User: How does a small helical binder grip a surface where aromatic rings and nonpolar side chains lie among lysines and an arginine? It has to cover the greasy parts without stranding charges away from water. The target is a DUF3788 family protein from Lachnospiraceae, and the minibinder has 76 residues.

Target: MAKSIYLEKAMLSDELTLAVEVSGYKQQWDEIIRYLAETYVDFSQEWKYYGKAWGWTLMLKSKSKTLCYITPAQEYFQVSVIFNDKGRALAAAYDLPETVLQAVEASKSNPKNIPYDFDIRTNTDTDIAKRLIEIRSKT

Starting binder: SAEQQLIELVPLVLMLIRDGVGDEMTEEEVEEQAFEFLRQKGRRIGERVVFIAFDIPEDPVERRVLRRVLRRVRAQ

Folding the sequences together gives this model.
């Protein structure tokens, strides 16, 4: 999981939301949020603090199921997904770039669930992230 | 260092517990998964240190499982 640029536990959720609104990646961030809200039932968002090493990240859920985490960095954000063995196998059936497929398989080095981290810098990255989140949602 | 290991591992454990509870795994299944993850990575993570440095889960199931995992890891 990427290190958030927002490391202070005392930050408020409204402050975090405002920081994203003025960022250079707001368009891509909003596109993912809108896609998830339109696609998944009982969609919810909650900022979570994971200590000084990782900082604040946004947890996105459908009902009780965590779809992904979104972590703001300086000039991009990162989508983090925890895949199990079923998810890693399902990813091979998707039309994803070879570099992404290799990275998803490499997350298997922790035999349980570890976050797969995918950087969002462009609209093409957003499209890939939607597919990664779909895989997580089905497994 | 032990401090650096704590800082890097506990967030992953919290994510594993949350995902397991969200996937409706039993508490026992979630606990075993998180314990095996931590067992392979190291020991001596105290409950008090975790609760000082990180958010305590508001969900009572997540909180209970986290406490049990940390106690088991320390006992090893």

Reply: The binder's first helix lies across target Tyr50, Trp54, Tyr69 and Pro115, with acidic residues near target Lys65 and Arg136. Its second and third helices touch the flanks. All structures and outcomes here are computed, and none of these binders has been made or assayed.

User: What does Met15→Trp/Asp23→Gln do to the binder?

Reply: It is predicted to be damaging. Met15 originally rests against target Met1, Tyr50 and Tyr69, while Asp23 forms salt bridges with target Lys65 and Arg136. The mutant cannot be placed reliably, so crowding by the indole and loss of charge pairing are both possible causes.

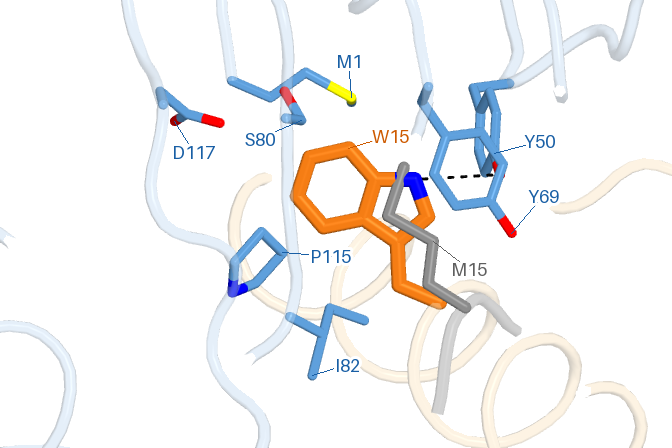
Binder Met15→Trp, with the old side chain gray, the new one orange, and target residues including Tyr50, Tyr69 and Pro115 blue. Here and below, any dashes link polar atoms that lie close in one sampled model; some don't hold up in repeat predictions, and the text doesn't count them.

User: And Gly22→Ala/Gln40→Arg?

Reply: This mutant is predicted to bind more weakly. Gly22, late in the first helix, normally hydrogen-bonds through its backbone to target Ser64, and Gln40 in the second grazes target Pro111. No dependable bound arrangement emerges to show which mutation matters.

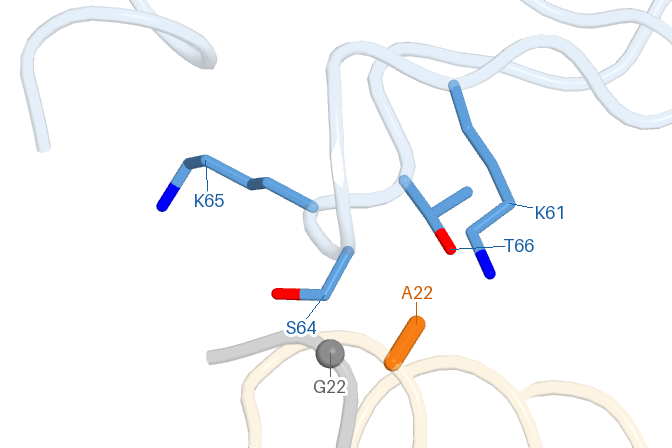
Binder Gly22→Ala beside target Lys61, Ser64, Lys65 and Thr66.

User: How does Glu8→Leu/Glu24→Val fare?

Reply: It gives a predicted loss. Glu8 only brushes target Trp54, as the loop residue Glu24 does target Ser64, and the mutant's placement is uncertain. Such light contacts explain little, though removing negative charge near a lysine-rich surface may contribute.

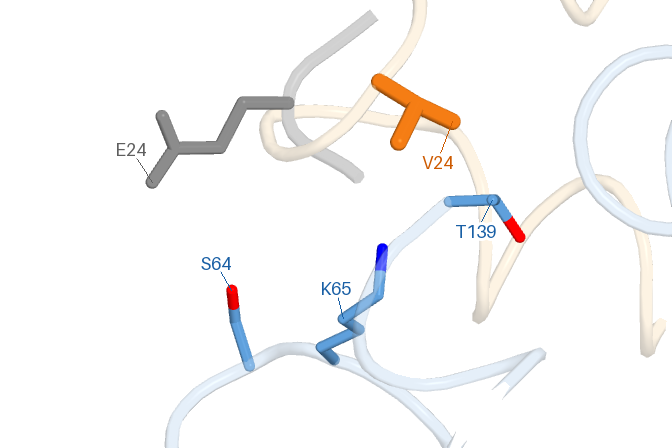
Binder Glu24→Val, overlaid on the earlier pose, near target Ser64, Lys65 and Thr139.

User: What about Met15→Tyr/Asp55→Trp?

Reply: The pair is predicted to be tolerated, with no advantage, so it is not kept. Tyr15 retains methionine's partners and also reaches target Ile82 and Pro115. Position 55, in the third helix, leaves target Tyr49 and skims target Lys9. The binder shifts and Gly22 loses its bond to target Ser64, perhaps offsetting the added packing.

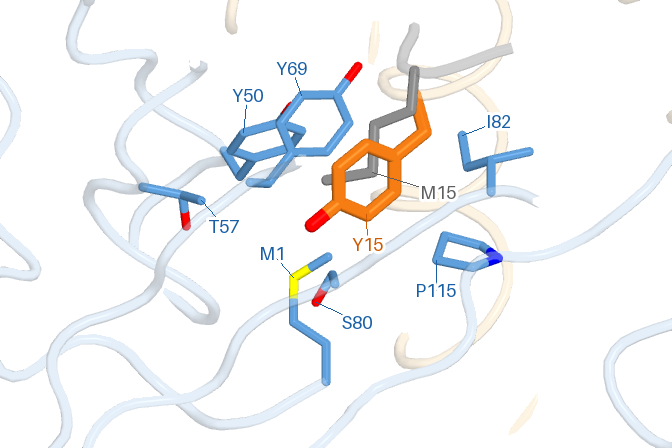
Binder Met15→Tyr among target Met1, Tyr50, Tyr69, Ile82 and Pro115.

User: Gln33→Trp on its own?

Reply: Weaker binding is predicted. Gln33, on the second helix, lies against target Lys112, and with tryptophan there the complex has no convincing geometry. A rigid indole may suit this exposed loop less well than a flexible amide.

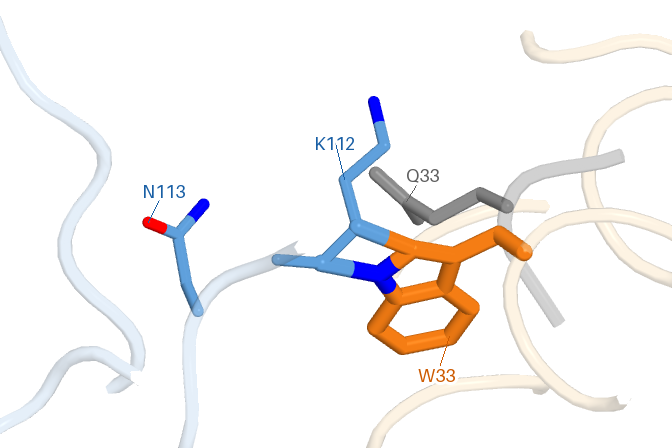
Binder Gln33→Trp next to target Lys112 and Asn113.

User: What comes of Leu14→Met/Asp55→Gly?

Reply: Predicted binding is essentially unchanged, and the starting binder remains the best design so far. Met14 covers target Tyr50 as leucine does, while Gly55 gives up the contact with target Tyr49. Other contacts are traded: Glu24 gains a hydrogen bond to target Ser64, and Pro11 leaves target Tyr50.

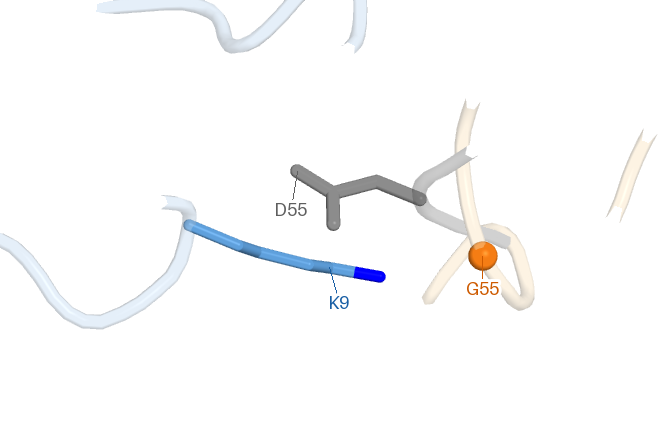
Binder Asp55→Gly near target Lys9, with the old binder superimposed on the new pose.

User: And Asp19→Thr/Glu58→Asp?

Reply: This is predicted to be advantageous, and both mutations carry forward. Thr19 still touches target Ile82 but exchanges aspartate's salt bridge to target Arg136 for a hydrogen bond to target Tyr69. Its methyl and hydroxyl plausibly suit that partly nonpolar spot. In a binder loop, Glu58 sits near the like charge of target Glu46, whereas the shorter Asp58 pairs with target Lys9. Either change could supply the gain.

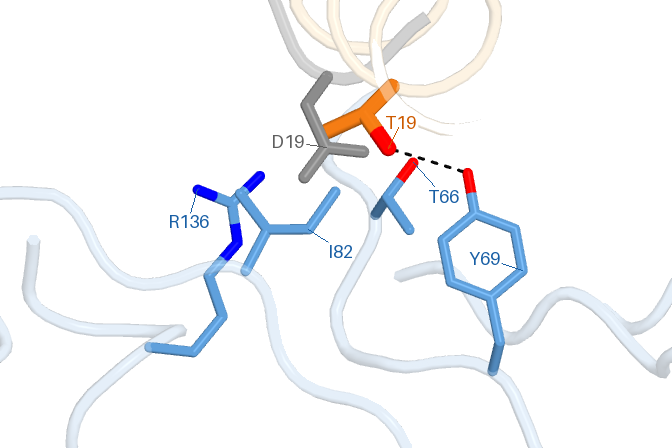
Binder Asp19→Thr with target Thr66, Tyr69, Ile82 and Arg136.

User: From there, what does Leu16→Tyr/Asp55→Val do?

Reply: It brings a predicted loss. Position 16 moves from target Asn113 to target Ile114. Asp55, which in the best design so far has a backbone hydrogen bond to target Lys9, becomes a valine that only grazes target Tyr50 and Gly51. The missing bond or the bulkier ring may be responsible.

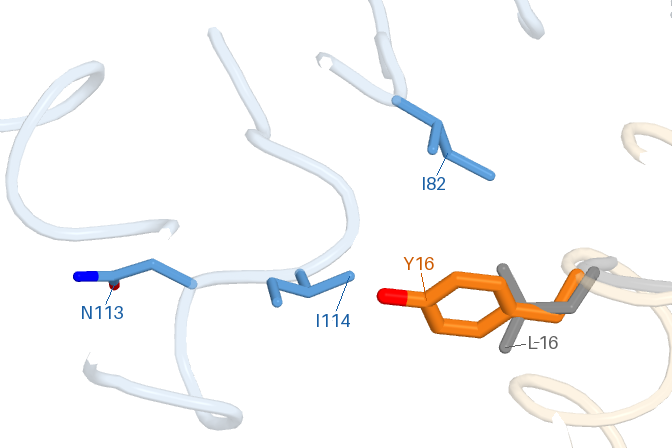
Binder Leu16→Tyr beside target Ile82, Asn113 and Ile114.

User: How about Phe37→His/Ile56→Ser?

Reply: The predicted effect is neutral, and neither is retained. Phe37 leans on target Ile114, while His37 meets target Pro111 and Lys112 and hydrogen-bonds to the backbone of target Asn113. Ser56 loses isoleucine's packing against target Tyr49, Tyr50 and Gly51. Gains on one flank may balance losses on the other.

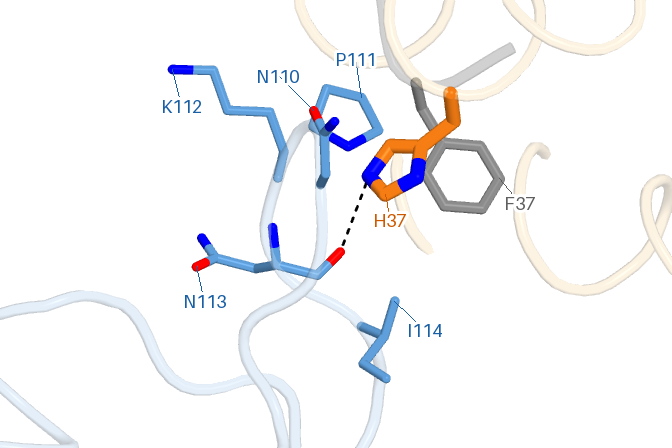
Binder Phe37→His along the target stretch from Asn110 to Ile114.

User: Asp23→Ser/Glu32→Gln?

Reply: The mutant is predicted to bind far more weakly. Asp23 pairs with target Arg136, whereas Glu32 has no lasting partner on the target. That makes the lost salt bridge the likelier cause, but both mutations remove negative charge, and the mutant has no trustworthy placement to inspect.

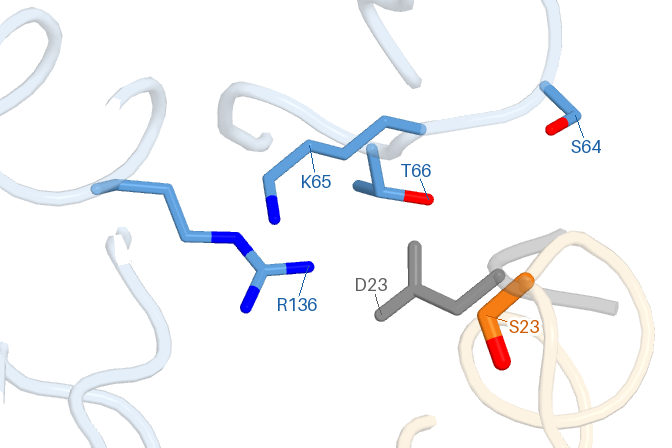
Binder Asp23→Ser, overlaid on the earlier pose, near target Lys65, Thr66 and Arg136.

User: What happens with Gly22→Gln/Glu24→Phe?

Reply: A large loss is predicted. Both original residues hydrogen-bond to target Ser64, glycine through its backbone. The mutant's binding geometry is unresolved. Larger side chains may obstruct this close approach, and phenylalanine cannot replace a carboxylate's hydrogen bonding.

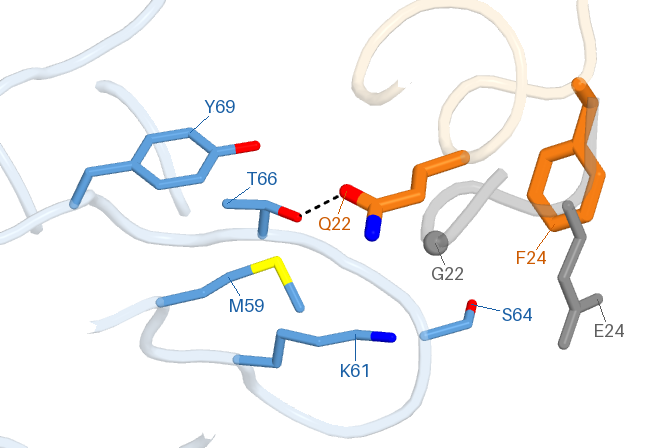
Binder Gly22→Gln/Glu24→Phe with target Met59, Lys61, Ser64, Thr66 and Tyr69.

User: And Gly22→Ser alone?

Reply: It is predicted to be damaging. The backbone bond to target Ser64 goes, although serine packs against target Lys65 and Thr66 and hydrogen-bonds to the latter's backbone and to target Arg136. The contacts do not explain the loss. Glycine may allow a backbone shape or closeness that even a small side chain disturbs.

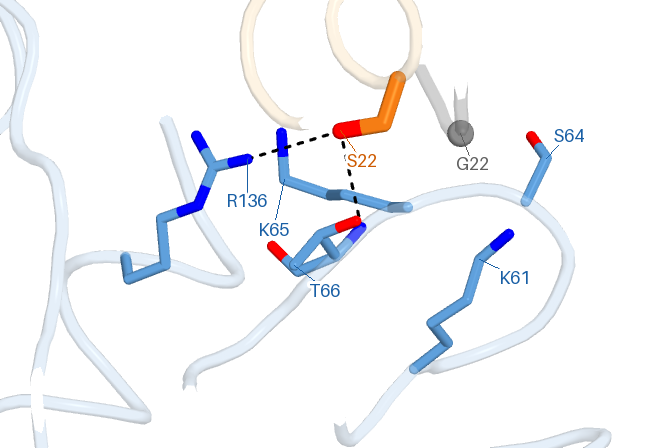
Binder Gly22→Ser among target Ser64, Lys65, Thr66 and Arg136.

User: What does Ile7→Glu/Leu12→Ile give?

Reply: A large predicted gain, making this the best design so far. Ile7 scarcely reaches target Ala53, but Glu7 makes a backbone hydrogen bond to target Trp54. Ile12 keeps leucine's contact with target Pro115 and adds target Ile114. Further along, Met15 gains target Ser80 and Thr19 gains target Thr66, while Pro11 trades target Tyr50 for target Met1. The first helix seems to seat better, though the credit cannot be divided between the mutations.

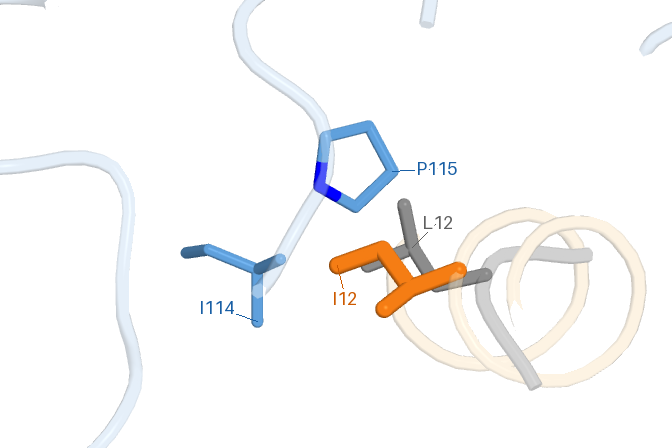
Binder Leu12→Ile against target Ile114 and Pro115.

User: On that design, what about Glu7→Asp/Asp23→Trp?

Reply: Binding is predicted to be much weaker. Before the change, Glu7 bonds to target Trp54, and Asp23 bonds to the backbones of target Ser64 and Thr66 while pairing with target Arg136. Afterwards no clear complex emerges. An uncharged indole seems ill suited to that polar niche, though shortening residue 7 may also matter.

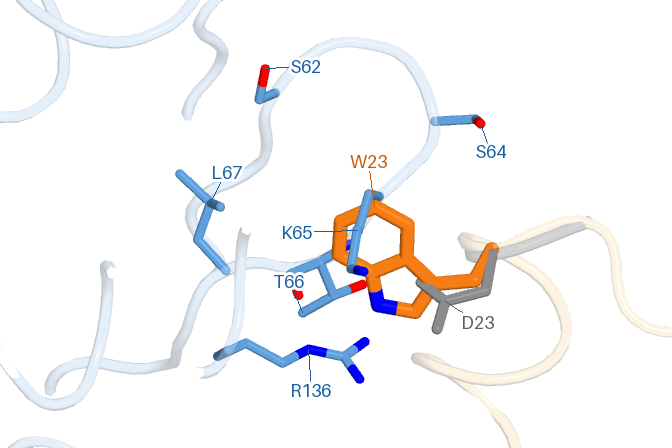
Binder Asp23→Trp, overlaid on the earlier pose, near target Ser64, Thr66 and Arg136.

User: Gly22→Phe/Gln40→Tyr?

Reply: These are predicted to be severely damaging together. Gly22 lightly touches target Lys61, Ser64, Lys65 and Thr66, and Gln40 now hydrogen-bonds to target Ser109 and the backbone of target Asn110. The mutant cannot be positioned with confidence. Rings could crowd the first site and disrupt the bonds at the second.

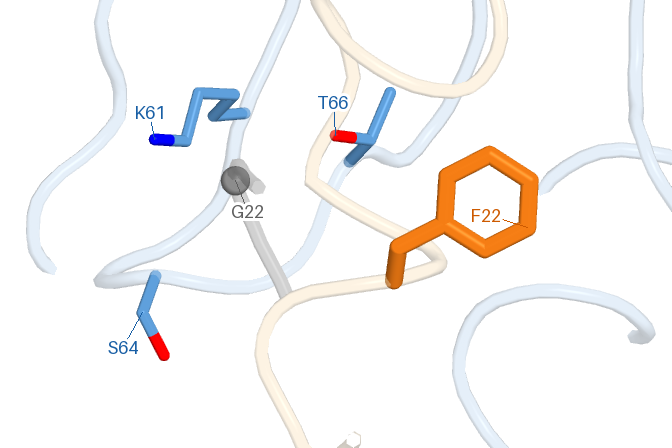
Binder Gly22→Phe, overlaid on the earlier pose, beside target Lys61, Ser64 and Thr66.

User: How does Pro11→Glu/Met15→Ile compare?

Reply: It shows a large predicted loss. Glu11 keeps proline's contacts with target Met1 and Trp54 and adds a bond to the former's backbone. Met15 reaches target Tyr50, Tyr69, Ser80 and Pro115, but Ile15 touches only target Met1 and Pro115, and Thr19 loses its backbone bond to target Tyr69. Branched isoleucine may lack the reach, although replacing proline could itself be costly.

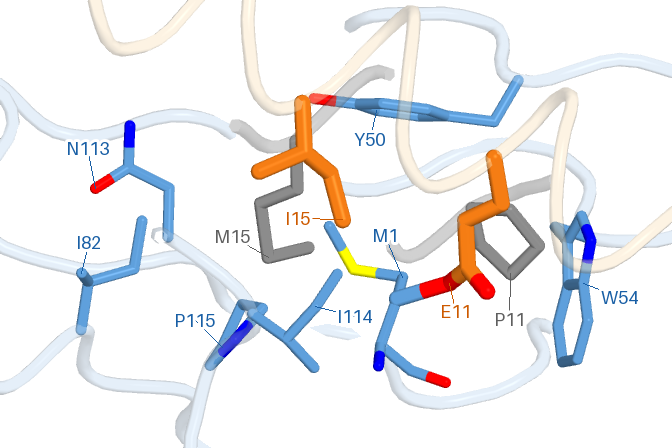
Binder Pro11→Glu/Met15→Ile with target Met1, Tyr50, Trp54 and Pro115.

User: And Arg18→Phe?

Reply: This mutant is predicted to bind more tightly, and it is carried forward. Arg18 lies against target Lys48 and Tyr50 and bonds to the backbone of target Tyr49, but puts its positive charge beside that lysine. Phe18 gives up the bond, keeps the packing and adds target Tyr69. Relief of repulsion and a ring between tyrosines probably outweigh the lost bond.

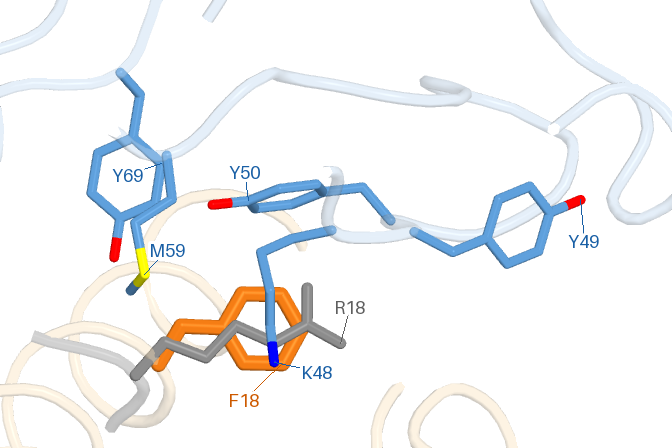
Binder Arg18→Phe among target Lys48, Tyr49, Tyr50 and Tyr69.

User: What about Pro11→Gln/Phe18→Leu?

Reply: Far weaker binding is predicted. Leu18 holds target Tyr50 but loses target Lys48 and Tyr69, while residue 11 stays on target Trp54 and swaps target Met1 for Ala53. The binder shifts, separating Met15 from target Tyr69 and breaking Glu7's bond to target Trp54. Either mutation might unseat the helix.

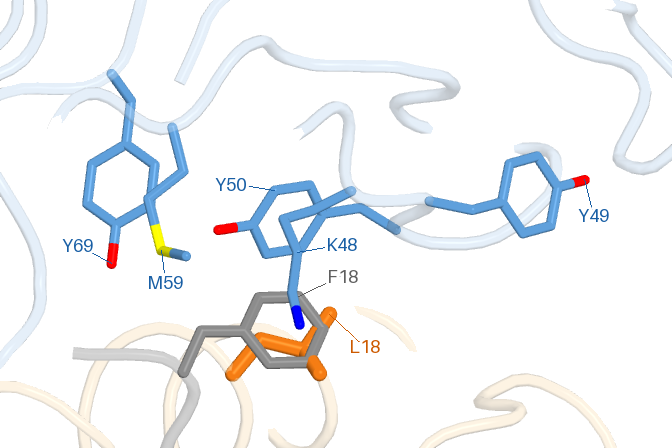
Binder Phe18→Leu beside target Lys48, Tyr50 and Tyr69.

User: And Pro11→Gln by itself?

Reply: The predicted loss is again large. Gln11 touches target Met1 and Trp54 just as proline does, so local contacts do not explain it. Elsewhere, Met15 exchanges target Ser80 for target Met1, and Phe37 leaves target Ile114. Proline's compact ring may set how the helix sits. Since this mutation suffices for a large loss, the previous mutant cannot establish the cost of Leu18.

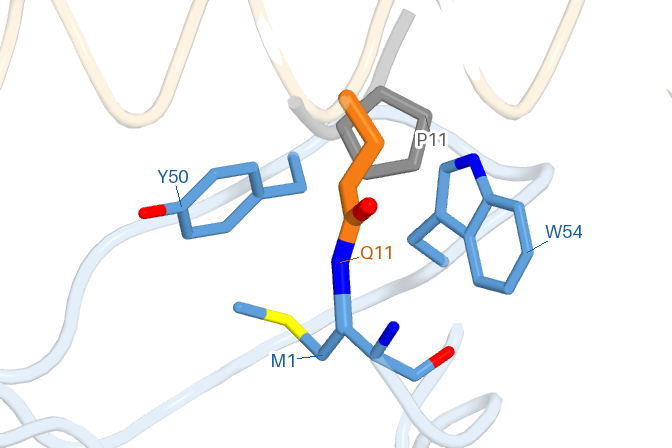
Binder Pro11→Gln with target Met1, Tyr50 and Trp54.

User: Which design comes out best overall?

Reply: The one carrying Ile7→Glu/Leu12→Ile/Arg18→Phe/Asp19→Thr/Glu58→Asp. It is predicted to bind much more tightly than the starting binder, with a confidently modelled interface.

Its sequence is: SAEQQLEELVPIVLMLIFTGVGDEMTEEEVEEQAFEFLRQKGRRIGERVVFIAFDIPDDPVERRVLRRVLRRVRAQ

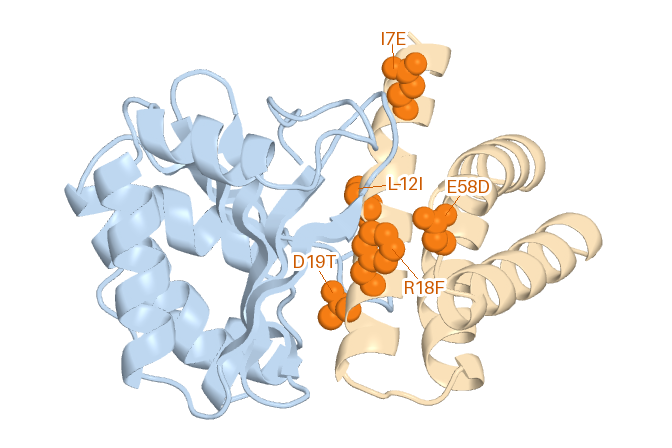
The final complex, with the target pale blue, the binder pale orange and side chains that differ from the start as orange spheres.

User: So what does this target want from a binder?

Reply: The predictions favor a first helix with a closely fitting, mostly nonpolar face. Pro11 meets target Met1 and Trp54, Ile12 meets target Ile114 and Pro115, and a long side chain at 15 reaches target Tyr50 and Tyr69. An uncharged ring at 18 joins those tyrosines beside target Lys48. Only Phe18 shows its benefit in isolation, since Glu7 arrives with Ile12, and Thr19 with Asp58.

Around that face they favor polar partners: Thr19 for target Tyr69, Asp23 for target Arg136, Asp58 for target Lys9, and Glu62 for target Lys48. Phe37 and Ile56 cover the flanks, with some room for exchange.

They argue against replacing Pro11, adding a side chain at Gly22, putting tryptophan at 33 or placing a positive charge beside target Lys48. Asp23 also looks worth keeping, as every mutant lacking it is predicted to bind more weakly, although each carries another mutation too.